Target, a C-type lysozyme inhibitor domain-containing protein from Paludibacterium denitrificans: MQQTGQYHRNHGVPDDGLTRLDNRLEKVFAQAQQAAEENRPGALGKLLAEQRHWTRNLRDCLHNDDPHLCLGDTYILRISELQAHWGLASALTPLRYVCNGKRTILATFYRTRPATAKLTSGGNTVIVHQEPVSGSGARYRGQNVEFWIKGKEASVSWKGEPLECISQPTPPAP

Starting design, a 74-residue minibinder: MTARDADALIDLAQRLVRYLGETRHRYENGDVTVDIEVNPDDLDTFRVAIKYKGTGETLYADSREDLYKALRKR

The two are predicted to dock like this:
């Protein structure tokens, strides 16, 4: 897996940096396509439509005072999102959270840049990205979900629903 | 307008043509209006017009090399 290595969130990407990010996105997208072909019927079609939609949304950067930074950040988030959704990067052992005493969230953390988590609850899966360091714990955000971890505890906003969660002890291997 | 920002806008325009067939794009801020047209049959063929709102001057380029040279003169 290749990274630009020179990208900085608070500064513009070098002139060839977006070209490198575009090439990397196309490589990761090809891996996602292969995974989707091996998935359930319709998965590939949905992935292709999502990529067209994502590409269209790049136009939002045309309204940004720093379009180079906007585009670079948007590429990086999409690359890590695809890696997490399709399992294309190294992952930590999943953690199981029980929230409000009954709801369960399974969290899989991926070693991507930015760090990314796939959260599954009630058959729904969302991808969240770690926000820049801002205090204690680790905060993730995306797809109308906020997931703030501190120790064994997590404060979650799941599409507007507040949840207070505690990670469970690791179960014995089967 | 910096060369880095202009390059990013060209890269965006080329991707929008490749995936969506959209050949004309405009970026605008308080200082400039940038229009980019990309040939859908050859993405390396494009034309950029940068209009500076303060002076009314328009800079044209159809290659990155010409664009960089023109931007350096400002």
């Amino acid at each position: 897996m290749q990274q630009t290595g020179q990208y900085h969130r608070n500064h513009g990407v070098p002139d060839d940096g977006l070209t490198r990010l575009d090439n990397r996105l196309e490589k990761v997208f090809a891996q996602a396509q292969q995974a989707a072909e091996e998935n359930r019927p319709g998965a590939l079609g949905k992935l292709l439509a999502e990529q067209r939609h994502w590409t269209r949304n790049l136009r939002d950067c045309l309204h940004n005072d720093d379009p180079h930074l906007c585009l670079g950040d948007t590429y990086i988030l999409r690359i890590s999102e695809l890696q997490a959704h399709w399992g294309l990067a190294s992952a930590l052992t999943p953690l199981r959270y029980v929230c409000n005493g009954k709801r369960t969230i399974l969290a899989t953390f991926y070693r991507t840049r930015p760090a990314t988590a796939k959260l599954t609850s009630g058959g729904n899966t969302v991808i969240v990205h770690q926000e820049p360091v801002s205090g204690s714990g680790a905060r993730y955000r995306g797809q109308n979900v906020e997931f703030w971890i501190k120790g064994k505890e997590a404060s979650v906003s799941w599409k507007g629903e507040p949840l207070e969660c505690i990670s469970q002890p690791t179960p014995p291997a089967p | 307008m910096t060369a880095r920002d202009a390059d990013a806008l060209i890269d965006l325009a080329q991707r929008l043509v490749r995936y969506l067939g959209e050949t004309r794009h405009r970026y605008e801020n308080g200082d400039v209006t940038v229009d980019i047209e990309v040939n859908p049959d050859d993405l390396d063929t494009f034309r950029v017009a940068i209009k500076y709102k303060g002076t009314g001057e328009t800079l044209y380029a159809d290659s990155r090399e010409d664009l960089y040279k023109a931007l350096r003169k400002r």

The site is mostly helical. Target L18, L58, L62 and L71 offer hydrophobic surface, bordered by acidic D22 and E26, basic R52, R56 and R59, and the D66–P67–H68 stretch. The binder lays its first helix across this site, with further contacts from the following loop and first strand. Residues belong to the binder unless marked as the target's. All structures and effects here are computed, not measured: each outcome comes from comparing predicted interfaces.

Problem. How does D11F+Y19I, both in the first helix, compare with the starting design?

Solution. This candidate is predicted to bind much more tightly and becomes the current lead. D11 touched only target L18, whereas F11 also reaches target D22 and Y75. Replacing a carboxylate with a ring plausibly suits a spot that is partly hydrophobic and already acidic. I19 stays against target T55 but gives up the tyrosine's hydrogen bonds to target E26 and R52. Neighboring R15 also rearranges, losing its salt bridge to target E26. Neither substitution can be credited alone, and both carry forward.

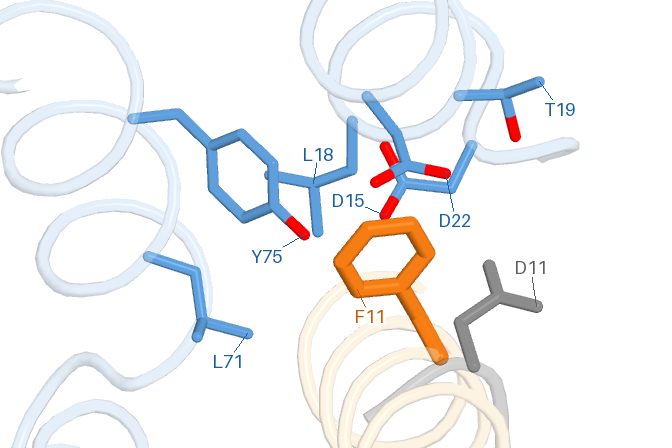
D11F among target L18, D22, L71 and Y75, with the old side chain gray, the new one orange and target residues blue. The close-ups each come from a single predicted structure, whose polar contacts are dashed; a bond that most other predictions lack is treated as absent in the text.

Problem. What does R4K+L16T, also in the first helix, do to the current lead?

Solution. Predicted binding is much weaker, so the pair is dropped. In the current lead, R4 forms a salt bridge with target D66 and a hydrogen bond to target H68. Lysine keeps the charge but only rests against that histidine. L16 lay along target R59, which the shorter threonine hardly reaches. Either loss could contribute.

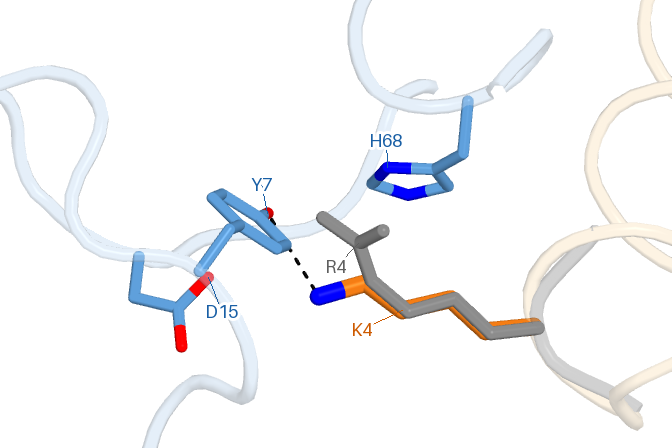
R4K near target Y7, D15 and H68, with the old binder laid onto the new pose.

Problem. How does R4T+R72Q fare, with one substitution in each helix?

Solution. It is predicted to bind more weakly and is set aside. T4 still touches target H68, but the hydrogen bond and the salt bridge to target D66 are gone. Position 72 has no consistent target contact with either side chain, making position 4 the likelier cause.

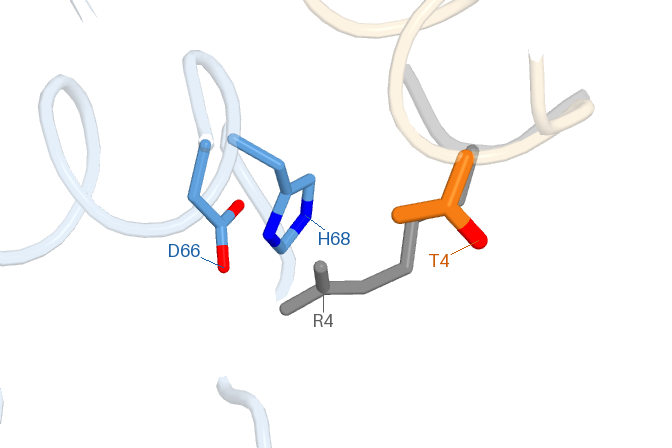
R4T beside target D66 and H68.

Problem. What follows from R18Q+E22R, in the first helix and the loop after it?

Solution. The candidate is expected to bind much more weakly, and the current lead stands. Neutral Q18 abandons the salt bridge to target D22. E22 was paired with target R59, and arginine now puts a positive charge beside that positive residue. Both substitutions undo complementary charges, so their shares cannot be separated.

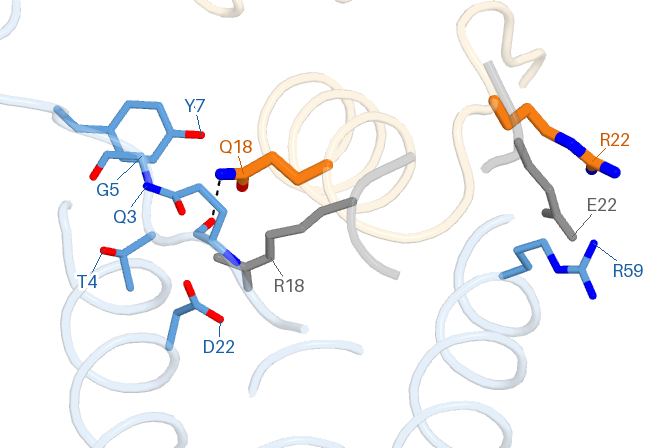
R18Q+E22R with target D22 and R59 among the residues drawn.

Problem. What is the effect of L20T+E65V, in the first and second helices?

Solution. Predicted binding is about the same, and the pair is not adopted. L20 rested on target T55 and R56, while T20 only grazes target R56 and R59. Position 65 has no lasting target contact before or after. L12 gains contact with target R59, perhaps compensating. R18 loses its salt bridge to target D22 with no net penalty, hinting that E22R was the costlier half of the previous candidate.

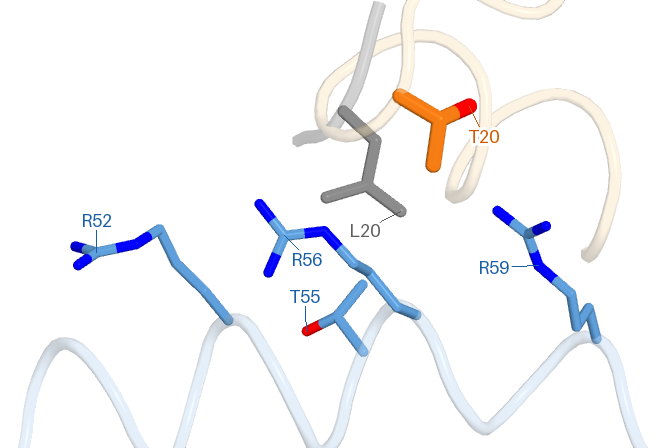
L20T near target R52, T55, R56 and R59.

Problem. What happens with Y27V, in the first strand?

Solution. The binder is predicted to bind more weakly, so tyrosine stays. Its ring spanned target L62 and P67, whereas valine reaches only the leucine. A8 and L9 adjust their contacts with these same target residues, but apparently do not make up for the ring's lost coverage.

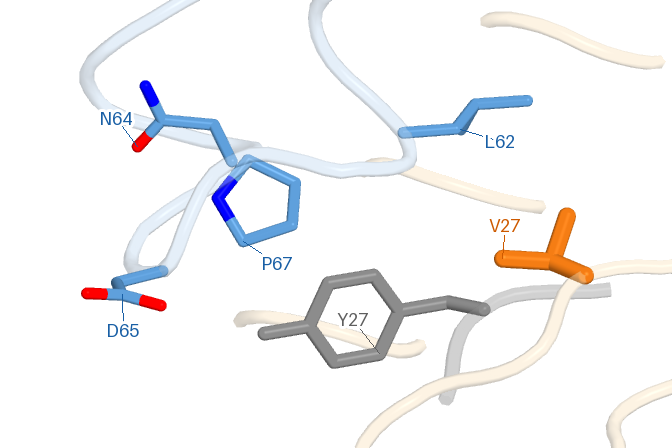
Y27V beside target L62, N64, D65 and P67.

Problem. How does D7E+E22V, in the first helix and the loop, compare?

Solution. Much weaker binding is predicted, and neither substitution is kept. D7 hydrogen-bonded to the backbone of target D15 despite their like charges. The longer glutamate loses that bond and sits near another acid, target D16. V22 cannot replace the salt bridge to target R59 and makes no stable contact. Each change removes a polar link that may matter.

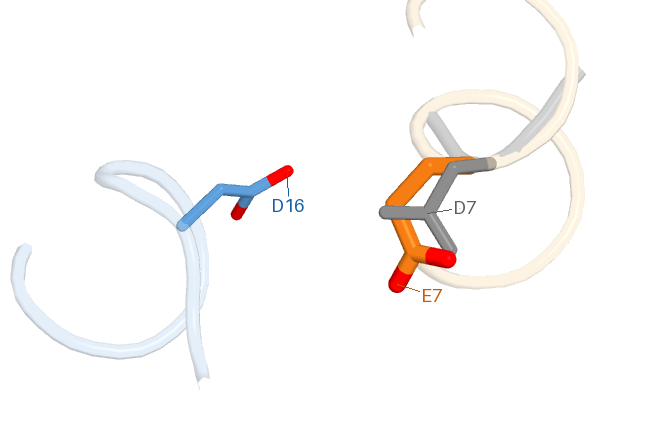
D7E near target D16, with the old binder laid onto the new pose.

Problem. What does R4E do on its own, near the start of the first helix?

Solution. It is predicted to bind much more weakly and is discarded. Glutamate still touches target H68, but loses the hydrogen bond to it and the salt bridge to target D66, and brings negative charge near target D15. Lysine and threonine lost the same links, suggesting that arginine's reach and hydrogen-bonding tip matter along with its charge.

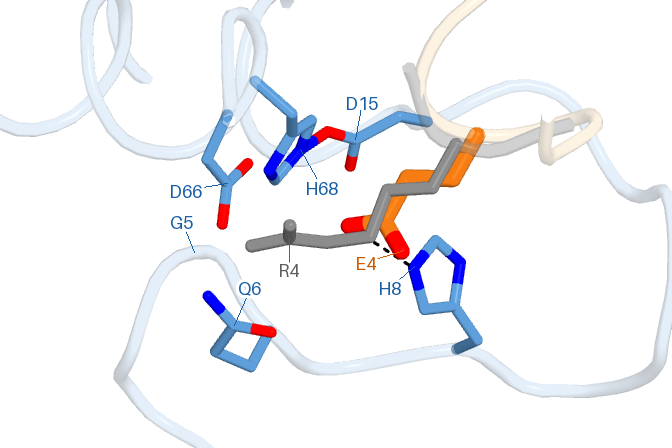
R4E near target D15, D66 and H68.

Problem. What about R15N, in the middle of the first helix?

Solution. Predicted binding becomes much weaker, so arginine remains. In the current lead, R15 lies against target D22, pairs with its charge and hydrogen-bonds to target Y75. Asparagine only brushes these residues. It is probably too short, and it has no charge to offer the acid.

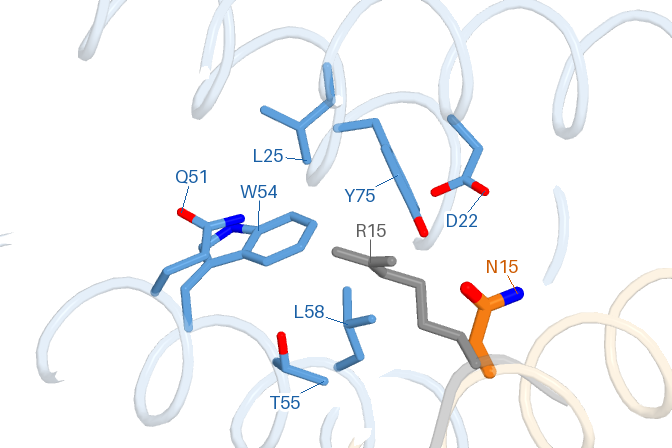
R15N among target D22, W54, T55 and Y75.

Problem. How does F11E+L16F, both in the first helix, turn out?

Solution. This candidate is expected to bind much more weakly and is dropped. Its placement on the target is too uncertain to read new contacts. F11 covered target L18, D22 and Y75, and L16 met target R59. An acid near target D22 could be repelled, and a ring at position 16 could crowd the interface, but both explanations are conjecture.

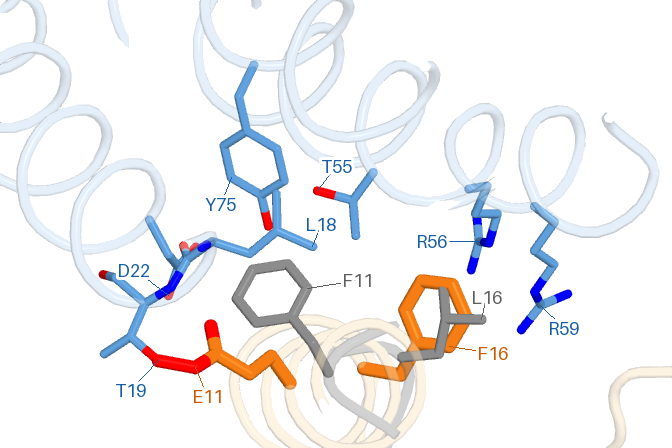
F11E+L16F with target L18, D22, T55, R59 and Y75.

Problem. What comes of A8E, in the first helix?

Solution. Binding is predicted to be much weaker, and alanine is retained. A8 sits against target H68, while the variant yields no reliable binding arrangement. A plausible reading is that this close approach leaves little room for a long, charged side chain.

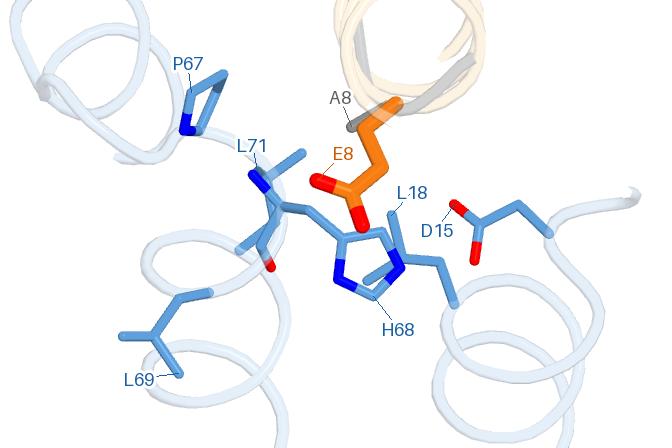
A8E near target L18, P67, H68 and L71, with the variant laid onto the earlier design's pose.

Problem. How does R26N, in the first strand, affect the current lead?

Solution. The candidate is predicted to bind more weakly and is not kept. R26 only skimmed target L62, and asparagine has no regular target contact. Elsewhere, D5 leaves target P67 and L9 gains target L62. These small shifts do not clearly explain the result.

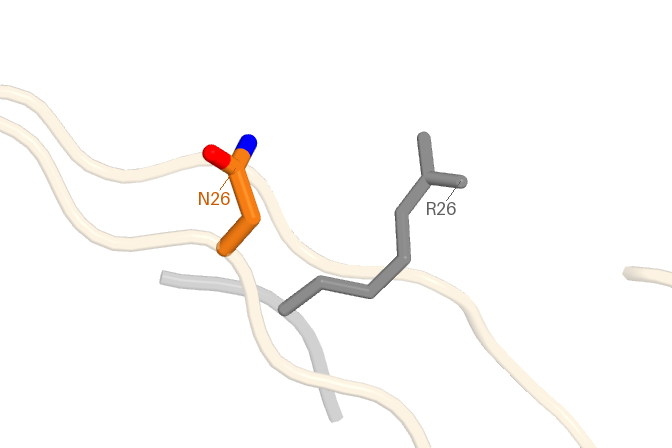
R26N, with no target residue close enough to be drawn.

Problem. What does F11H do in the first helix?

Solution. It is predicted to bind more tightly and becomes the current lead. Histidine preserves the ring contacts with target L18, D22 and Y75 and adds a hydrogen bond to that tyrosine. D7 also gains a hydrogen bond to target H68, and D5 is no longer close to the like charge of target D66. A polar ring seems well matched to this mixed surface, which the candidates bearing acids at position 11 also support, though less directly.

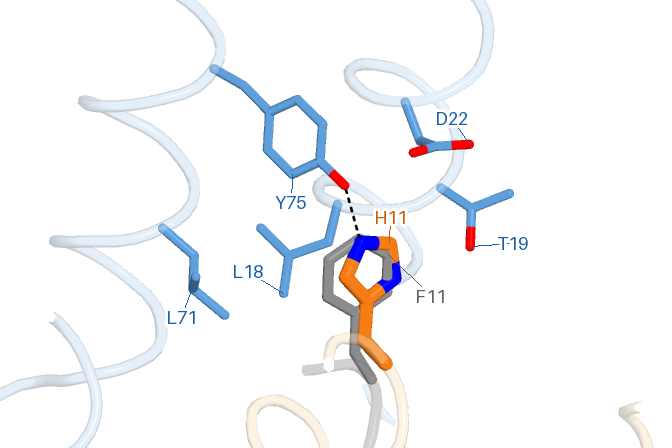
F11H among target L18, D22, L71 and Y75.

Problem. How does L20I+E22L fare, where the first helix meets the loop?

Solution. Predicted binding is much weaker, so the current lead is unchanged. In this lead, L20 touches target R52, T55 and R56, and E22 forms its salt bridge with target R56. I20 keeps only the R56 contact, while L22 leans on target R59 with no charge to pair. The binder shifts, and D7 loses its hold on target H68. Since the earlier candidate with L20T was tolerated, the missing acid is the stronger suspect.

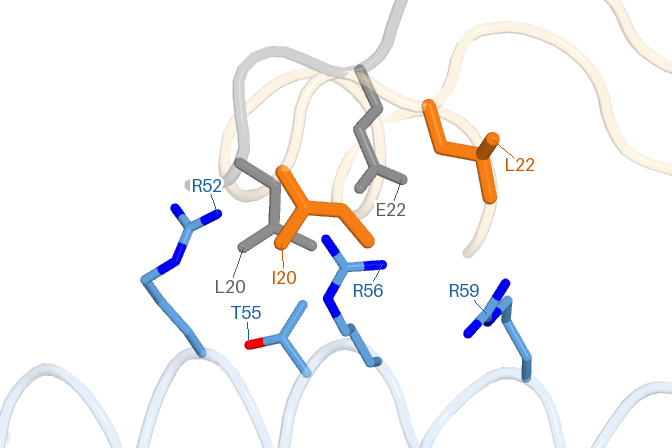
L20I+E22L near target R52, T55, R56 and R59.

Problem. What is the result of E22W, in the loop?

Solution. Tryptophan is predicted to make binding much weaker and is not adopted. It removes the carboxylate that paired with target R56, and the binder can no longer be placed with confidence. Bulk may contribute, but arginine, valine and leucine here also came with large predicted losses, pointing to the negative charge as the common requirement.

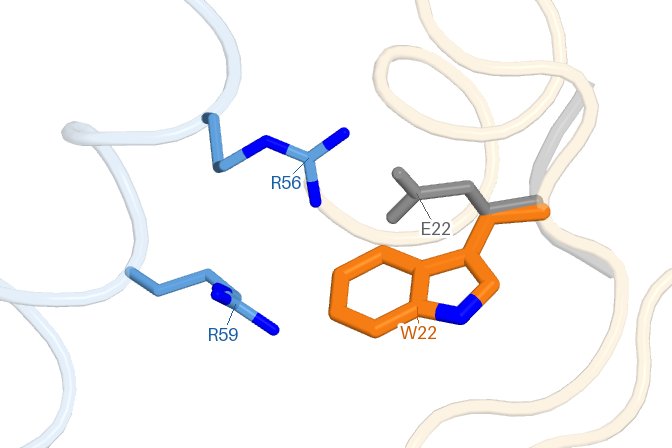
E22W beside target R56 and R59, with the variant laid onto the earlier design's pose.

The best design overall is the starting sequence with D11H+Y19I. It has a confidently modelled interface and is predicted to bind much more tightly than the start.

Final design: MTARDADALIHLAQRLVRILGETRHRYENGDVTVDIEVNPDDLDTFRVAIKYKGTGETLYADSREDLYKALRKR

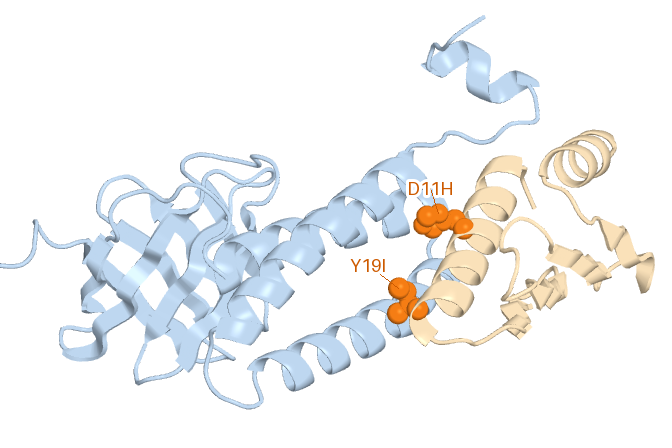
The final complex, with the target pale blue, the binder pale orange and side chains that differ from the start shown as orange spheres.

For this target, the predictions favor a helix with a nonpolar middle and charges matched to the rim. L9, L12 and L16 cover the surface around target T55, L58, R59 and L62, although none was varied alone. Position 11 does best with a ring that can also hydrogen-bond to target Y75, position 8 with small alanine against target P67 and H68, and position 27 with tyrosine over target L62. Isoleucine at 19 is compatible with tighter predicted binding, though its own contribution is unknown.

At the rim, the predictions favor arginine at 4 for target D66, arginine at 15 for target D22 and E26, and glutamate at 22 for target R56 or R59. D7, R18 and R26 are worth retaining on less clear evidence, while position 20 appears more forgiving. The changes to avoid are shortening the interface arginines, shrinking Y27, putting an acid at 4, 8 or probably 11, and removing the acid at 22.